Side-chain replacements in a minibinder against a RiboL-PSP-HEPN domain

The binder covers a mostly helical surface of a RiboL-PSP-HEPN domain-containing protein from Gammaproteobacteria, where hydrophobic and charged side chains lie beside a loop near the N terminus. The 70-residue binder lays its second helix across this surface, flanked by its first helix and loops. All structures and binding outcomes here are computed predictions, not measurements.

Target sequence: MPIVYEASSDKDCVRYKHFSLVVFYLSNARRHAKLALENHDDSILQSDSISAIVFSAMCIEAFVNESAENVLNKEQLNDFSFMKNEFKRRGKGSSLSKKVKLIFDIAFNVSPANELTESIDDLVDLRNNLVHYKLTDTAMKYIYPPLEHTETGDDQKFTCIDFMQEPKRIIVPFVEKVTGQAAMKCYETADSVLELWNSKVEESTTNEA

Starting binder: MARTVRLSKEEALELARLILENPDFFEFETPDDSPESQRYQRHMFVASLLQKVRRGDEVIPLSYFKLKKR

Modelled complex:
């Protein structure tokens, strides 16, 4: 969220009031994550799990955008957004987790715990799978066991499939990852980022005394 | 019309403290009325004050929030 302290023309003094969607996304992520954990529906996918993951990602992305505008100069914002120059970071991790680490380093000279940054990477992977899935990612497999028999008098063996038998259903990895537990972890990740921010602001205010 | 007031480093730090210690007296613009939205925006505004103090900026808008009655 950009803070505009004063904008004026030759004729008028302008005041800006800003609001943030960060907690709005977090609250929606929490609600959907709780519903996803309580749901006993045997549907292939639960909409609450998807919603919680998406809102959790949106929350952290919005937080990064707003906090960057608070801690960086206008000249730095483009380079930060594209992870260029002084903000270039090599190695493992999503762009989002690297930006979170940069924000806490710049604002407070601290590094979030590796557990938190790794959970951000897991959340990003889940969200990317939901947004960029391929046809094969959602192909359910139904395995029918073969029945072997031999024709009388031919000695030939061949395989039959009895479609009247109930097949073994193999749940694809895409569905297995999008659970209520994963959704709750995504919400908790976003909540932890915001709580760390709030904690460090309070700590810094006390220490600047 | 409200005047823009320049705050010293000490005055900005005291304002940051007052906001955090007296949340019920400071109302921020939020998309809903949730206490969590108020808390986050309060902390983000305080972070902005701390950054301004660190950089030596002197201009702070006085009407970014409303004071509430008790």
């Amino acid at each position: 969220m950009p803070i505009v302290y004063e904008a004026s023309s030759d004729k008028d003094c302008v005041r800006y009031k800003h609001f943030s969607l960060v907690v709005f996304y977090l609250s929606n992520a929490r609600r959907h994550a709780k519903l996803a954990l309580e749901n006993h529906d045997d549907s292939i996918l639960q909409s609450d799990s998807i919603s919680a993951i998406v809102f959790s990602a949106m929350c952290i992305e919005a937080f990064v955008n707003e906090s960057a505008e608070n801690v960086l100069n206008k000249e730095q914002l483009n380079d930060f957004s594209f992870m260029k120059n002084e903000f270039k970071r090599r190695g493992k991790g999503s762009s989002l987790s690297k930006k979170v680490k940069l924000i806490f380093d710049i604002a407070f000279n601290v590094s979030p715990a590796n557990e938190l940054t790794e959970s951000i990477d897991d959340l990003v992977d889940l969200r990317n799978n939901l947004v960029h899935y391929k046809l094969t990612d959602t192909a359910m497999k139904y395995i029918y066991p073969p029945l072997e028999h031999t024709e009388t008098g031919d000695d030939q063996k061949f395989t039959c499939i009895d479609f009247m038998q109930e097949p073994k259903r193999i749940i694809v990895p895409f569905v297995e990852k999008v659970t209520g537990q994963a959704a709750m972890k995504c919400y908790e990740t976003a909540d932890s980022v915001l709580e760390l921010w709030n904690s460090k602001v309070e700590e810094s205010t006390t220490n600047e005394a | 019309m409200a005047r823009t007031v320049r705050l010293s480093k000490e005055e900005a730090l005291e304002l940051a403290r007052l906001i955090l210690e007296n949340p019920d007296f400071f109302e921020f613009e939020t998309p809903d009325d949730s206490p969590e939205s108020q808390r986050y925006q309060r902390h983000m505004f305080v972070a902005s004050l701390l950054q301004k103090v660190r950089r030596g900026d002197e201009v702070i808008p006085l009407s970014y929030f409303k004071l509430k009655k008790r």

Trial 1. V46M + R54I alters the binder's second helix, where Val46 rests against target Val201 and Arg54 hydrogen-bonds to the backbone of target Ile106. Scoring the pair suggests poorer binding, so the starting design remains the running best. Met46 also reaches target Thr205, but Ile54 cannot make the side-chain hydrogen bond and the binder moves, either of which may contribute.

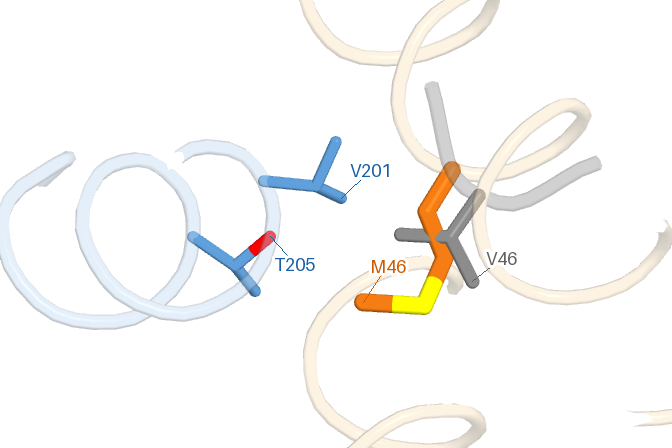
V46M beside target Val201 and Thr205, with the old side chain gray, the new one orange and target residues blue. The close-ups each come from a single predicted structure, whose polar contacts are dashed; the discussion ignores those that don't recur across predictions.

Trial 2. P31L + L49I replaces loop residue Pro31, which lies against target Phe19, Ser20 and Leu21, and Leu49, which has no lasting target contact. The predicted outcome for engagement of the target is an improvement, and both replacements are carried forward. Leu31 meets target Phe19 and Phe24, while Ile49 stays off the interface. A flexible hydrophobic side chain plausibly suits these aromatic rings, though its effect is not isolated.

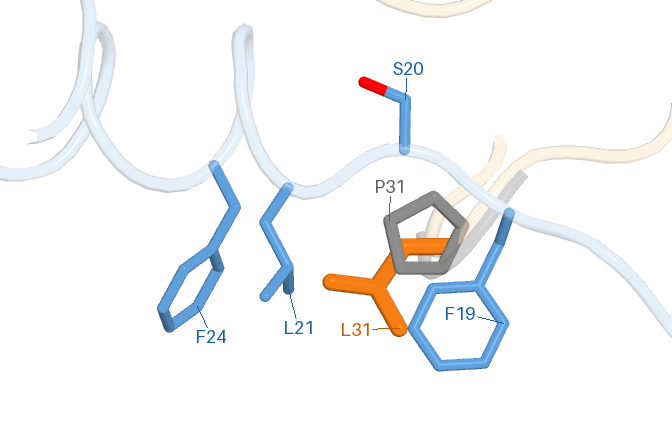
P31L with target Phe19, Ser20, Leu21 and Phe24.

Trial 3. A16Q + R17I alters the first helix, where Ala16 grazes target Thr205 and Arg17 leans on it. The pair renders the binder much less potent at binding in the prediction and is dropped. Both new side chains only brush that threonine, and binder Leu50 loses it. The shorter, branched Ile17 may cover this spot less well.

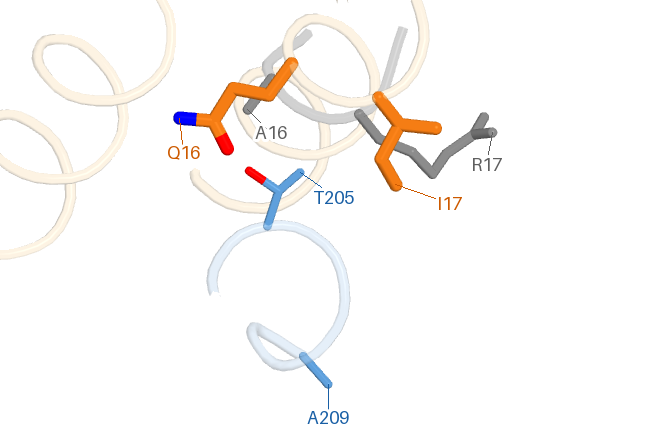
R17I and A16Q near target Thr205 and Ala209.

Trial 4. L31I + V46F + R55G + Y64D changes Leu31 (against target Phe19 and Phe24), Val46 (against target Val201), Arg55 (skimming target Asn70 to Leu72) and Tyr64 (against target Met1 and Pro2). With these introduced, predicted affinity falls sharply, and none is kept. The complex cannot be placed reliably, so contacts offer no explanation. Glycine can destabilize a helix and phenylalanine may crowd valine's place, but both are conjecture.

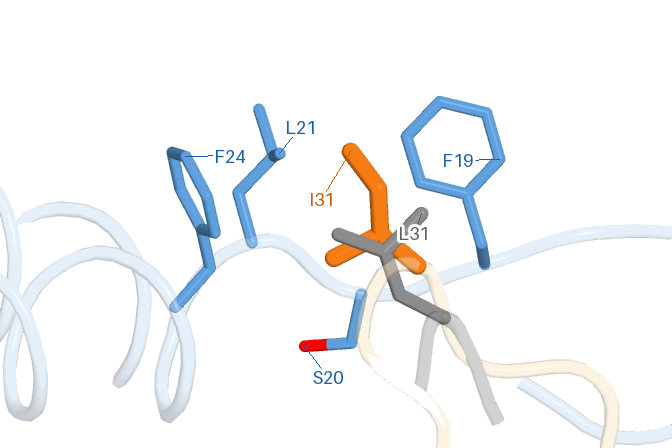
L31I with target Phe19, Ser20, Leu21 and Phe24.

Trial 5. E29P + Y64Q replaces two loop residues, Glu29 beside target Lys17 and Tyr64 beside target Met1 and Pro2. In this variant, the modelled bond with the target is about as strong as in the running best, which stays. Pro29 still meets target Lys17, and Gln64 hydrogen-bonds to the backbone of target His18. These loops appear to allow alternative contacts.

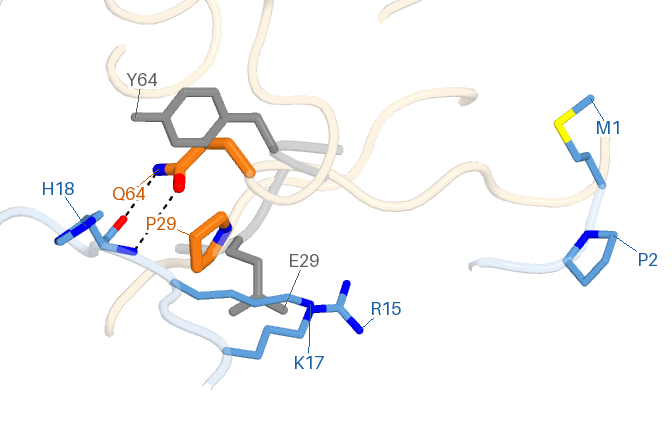
E29P and Y64Q near target Met1, Pro2, Lys17 and His18.

Trial 6. R54K + S63D changes Arg54, now hydrogen-bonded to the backbone of target Ile106 and Ala107, and Ser63, which grazes target Pro2 and Val4. Introducing the pair raises predicted affinity, and both join the running best. Lys54 keeps the bond to target Ile106, while Asp63 contacts target Ile3 and hydrogen-bonds to target Tyr5. A closer hold on the target's N terminus is a possible reason.

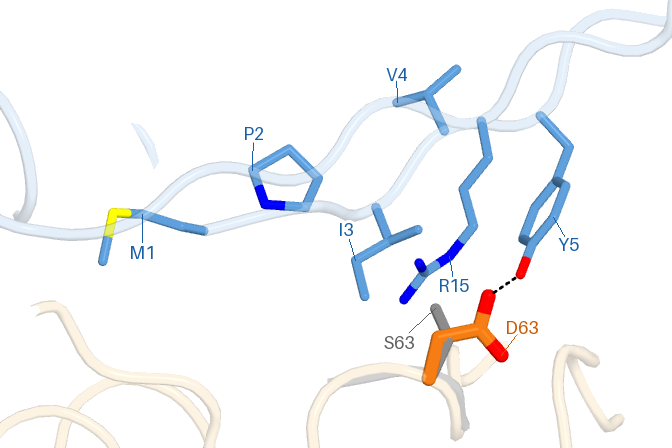
S63D beside target Pro2, Ile3, Val4 and Tyr5.

Trial 7. L20F + D63L replaces first-helix Leu20, against target Glu202 and Thr205, and Asp63, with its new contacts to target Ile3 and Tyr5. Scoring suggests poorer binding, and the pair is set aside. Phe20 adds target Val201, but Leu63 gives up the hydrogen bond and only skims target Val4. The extra hydrophobic surface may not repay that loss.

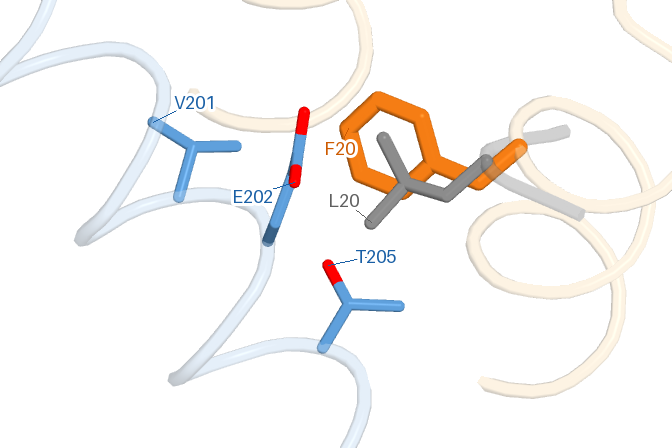
L20F with target Val201, Glu202 and Thr205.

Trial 8. L31P + D33N returns Leu31, which meets target Phe19 and Phe24, to proline and changes Asp33, which has no regular target partner. The computed outcome is a large loss, and neither is kept. Pro31 still reaches both rings and Asn33 stays clear of the target, so local contacts explain little. The result fits a preference for Leu31 without isolating it.

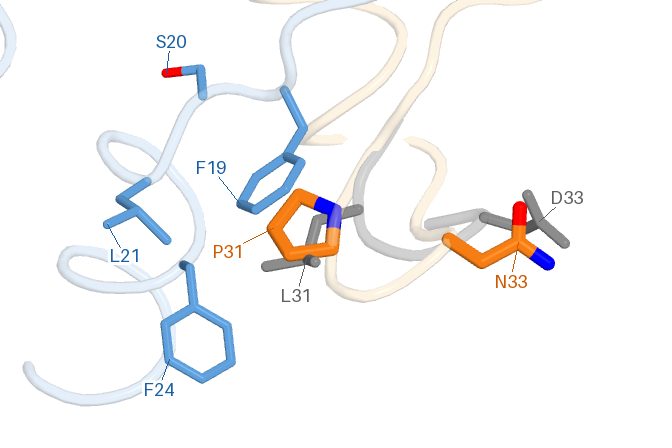
L31P and D33N near target Phe19, Ser20, Leu21 and Phe24.

Trial 9. A16V + H43L changes Ala16, grazing target Thr205, and second-helix His43, which lies against target Asn198, Val201 and Glu202 and hydrogen-bonds to that glutamate. The pair renders the binder far less potent in the model and is discarded. Val16 sits more fully on target Thr205, and Leu43 keeps histidine's neighbors but not its hydrogen bond. Depriving the carboxylate of this partner is a likely cost.

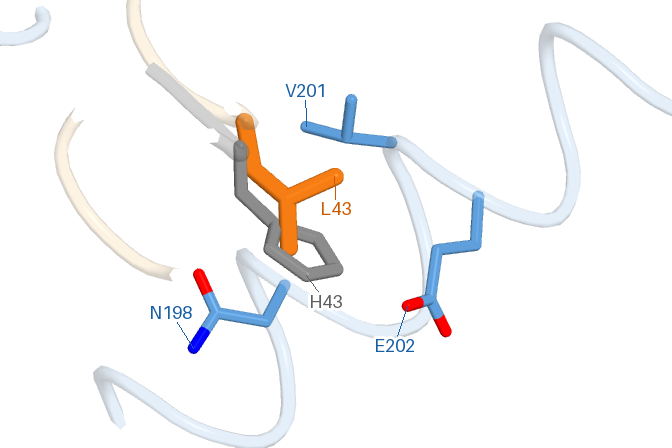
H43L with target Asn198, Val201 and Glu202.

Trial 10. Y40D + Y64F replaces two tyrosines. Second-helix Tyr40 nestles among target Ser20, Val22, Val23 and Leu194 and hydrogen-bonds to target Glu66, while Tyr64 here contacts target Met1 to Ile3. With the pair introduced, predicted affinity falls, and the running best stands. The binder repositions, and Phe64 moves to target Tyr16. Asp40 hydrogen-bonds to target Asn198 but loses the glutamate and approaches target Asp191, where repulsion probably counts against it.

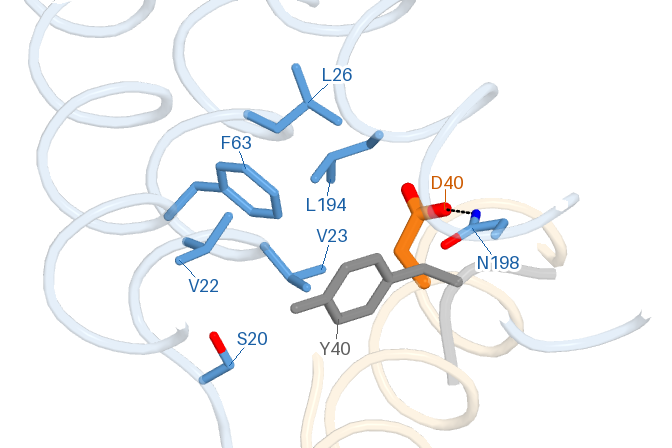
Y40D among target Ser20, Val22, Val23, Leu194 and Asn198.

Trial 11. L13V + L31V + L50A + Y64H shrinks Leu13 (against target Glu208), Leu31 (against target Phe19 and Phe24), Leu50 (against target Ser204) and Tyr64 (at the target's N terminus). The predicted bond is far weaker than in the running best, and all are dropped. Val13 only brushes its partner, Val31 misses target Phe24, Ala50 loses contact and His64 retains only target Pro2. The shorter side chains seem to lack reach.

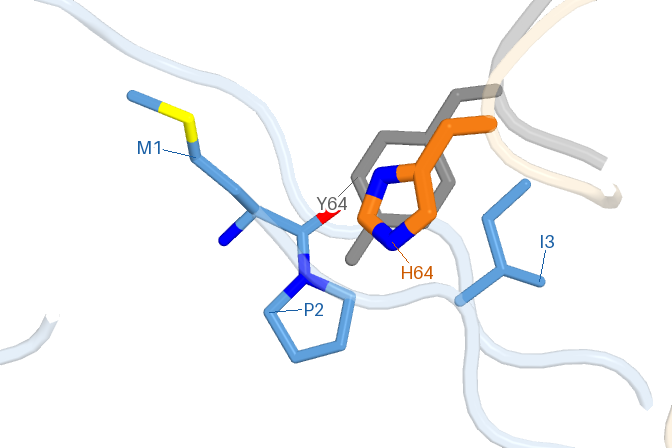
Y64H beside target Met1, Pro2 and Ile3.

Trial 12. L31M + Y40H changes Leu31, on the two target phenylalanines, and Tyr40, which spans target Leu194 and Glu66. Introducing the pair lowers predicted affinity, so it is not retained. Met31 trades target Phe24 for Leu21. His40 hydrogen-bonds to target Ser20 and Glu66 but misses Leu194, hinting that polar bonds alone do not replace the larger ring.

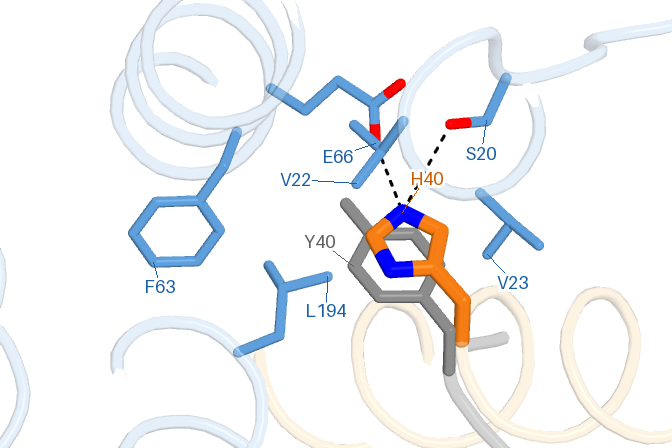
Y40H among target Ser20, Val22, Val23, Glu66 and Leu194.

Trial 13. Y40N + Y64L again replaces Tyr40, in its pocket by target Glu66, and Tyr64, at the target's N terminus. Scoring suggests poorer binding, and both tyrosines stay. Leu64 still touches target Met1 and Ile3, though without hydrogen bonds. Asn40 bonds to target Ser20 but reaches neither Glu66 nor Leu194, so it is probably too short.

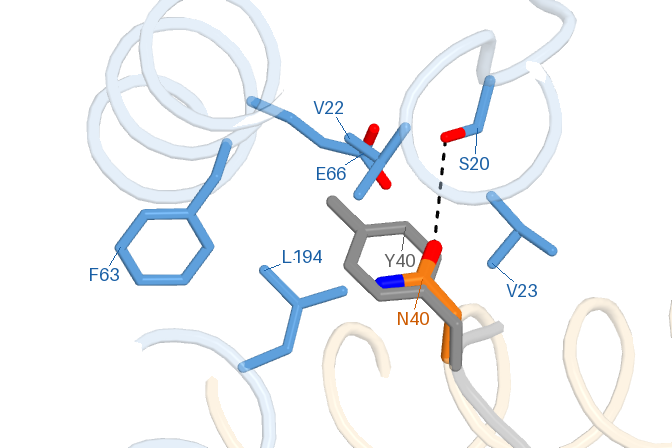
Y40N among target Ser20, Val22, Val23, Glu66 and Leu194.

Trial 14. H43Q + K54W replaces His43 and Lys54, hydrogen-bond partners of target Glu202 and the target Ile106 backbone, respectively. The predicted outcome is a large loss, and the pair is rejected. No dependable arrangement of the complex emerges. Both bonds may be disturbed, but the cause cannot be assigned.

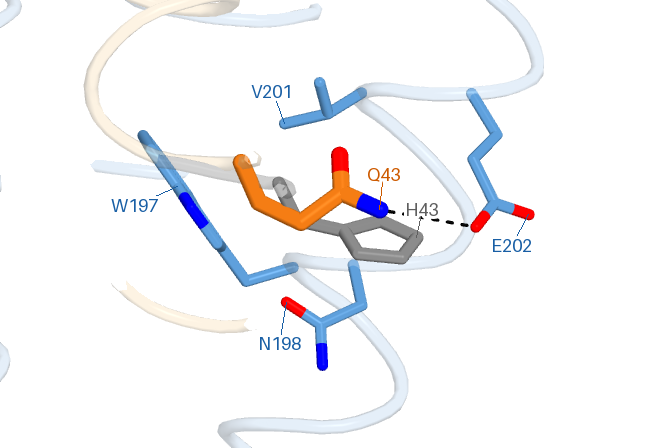
H43Q with target Trp197, Asn198, Val201 and Glu202.

Trial 15. E36Y + Y40H changes second-helix Glu36, here just skimming target Val23, and Tyr40, which rests on that same valine. The pair renders the binder less potent in the prediction and is not kept. Tyr36 gains no real contact, and His40 again bonds to target Ser20 and Glu66 while missing Leu194. The repetition strengthens the inference that histidine underfills this pocket.

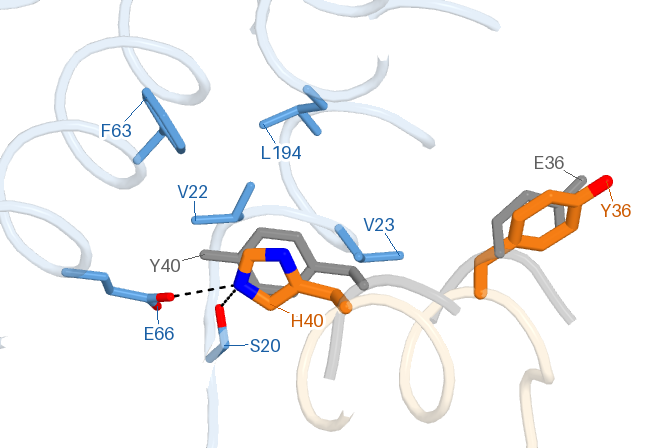
Y40H and E36Y near target Ser20, Val23, Glu66 and Leu194.

Trial 16. L20H + S34I replaces Leu20, against target Glu202 and Thr205, and loop residue Ser34, which grazes target Val23. With these introduced, computed affinity falls steeply, and both are dropped. His20 keeps leucine's partners and Ile34 settles on the valine, but the binder is displaced. Its His43 now hydrogen-bonds to target Asn198 instead of Glu202, which may be part of the cost.

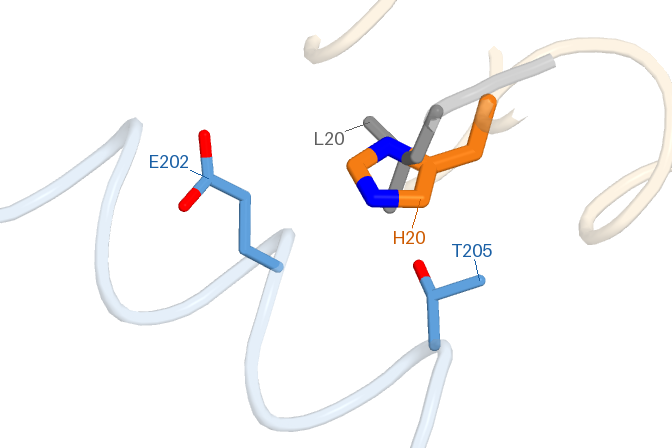
L20H with target Glu202 and Thr205.

Trial 17. L13N + Y64T changes first-helix Leu13, against target Glu208, and Tyr64, against target Met1 and Pro2. The modelled bond is much weaker than in the running best, which is retained. Asn13 loses contact, Thr64 only grazes target Ile3, and binder Leu50 leaves target Ser204. As in trial 11, coverage at the interface edges appears to suffer.

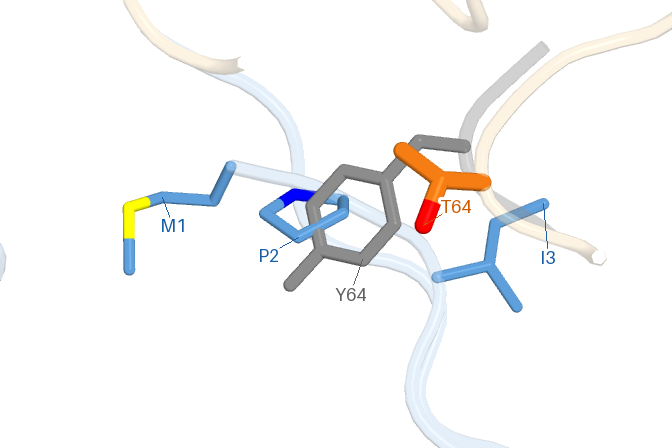
Y64T beside target Met1, Pro2 and Ile3.

Trial 18. R17K + E29N + R39K + Q51A replaces Arg17 (against target Thr205), Glu29 (salt-bridged to target Lys17), Arg39 (salt-bridged to target Glu195 and touching Asn198) and Gln51 (against target Val71). Introducing the set raises predicted affinity, and all four are carried forward. The new residues still touch target Thr205, Lys17, Asn198 and Val71, respectively, but both salt bridges disappear. The contacts do not explain the gain.

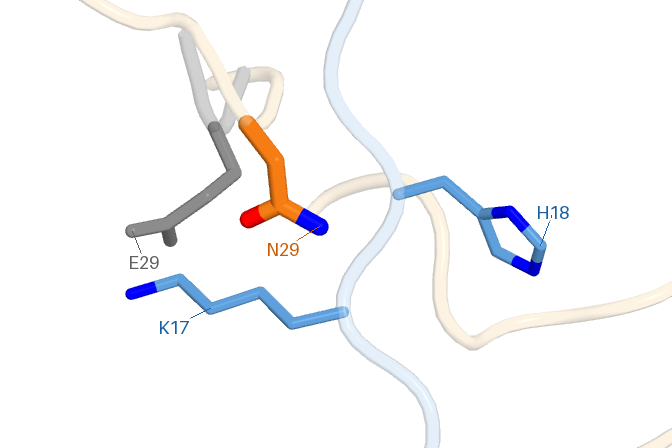
E29N with target Lys17 and His18.

The overall best is the trial 18 design, which carries R17K + E29N + P31L + R39K + L49I + Q51A + R54K + S63D. It is predicted to bind far better than the start, with a confidently modelled interface.

Final binder: MARTVRLSKEEALELAKLILENPDFFEFNTLDDSPESQKYQRHMFVASILAKVKRGDEVIPLDYFKLKKR

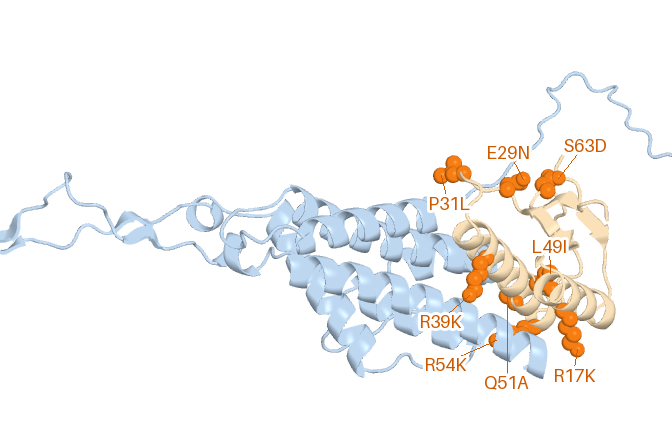
The final complex, with the target pale blue, the binder pale orange and side chains that differ from the start as orange spheres.

The predictions favor a binder anchored by its second helix, although every trial combines replacements and single-position preferences remain inferences. Binder Tyr40 supplies a large ring for target Val22, Val23 and Leu194 and a hydrogen bond to target Glu66. Binder His43 pairs with target Glu202, and a long hydrogen-bond donor at binder position 54, lysine or arginine, reaches the target Ile106 backbone. Binder Met44 and Ala47 cover target Trp197, but neither is varied.

Around this core, the predictions favor leucine at binder position 31 for target Phe19 and Phe24, and leucines at 13, 20 and 50 along the target's C-terminal end. A long basic residue at binder position 17 and the compact Val46 also seem to suit. Asp63 accompanies a gain, though its contacts do not persist, and the salt bridges from binder positions 29 and 39 appear dispensable. The changes to avoid are a smaller or acidic residue at binder position 40, loss of the hydrogen bonds from 43 and 54, and shortening of the flanking leucines.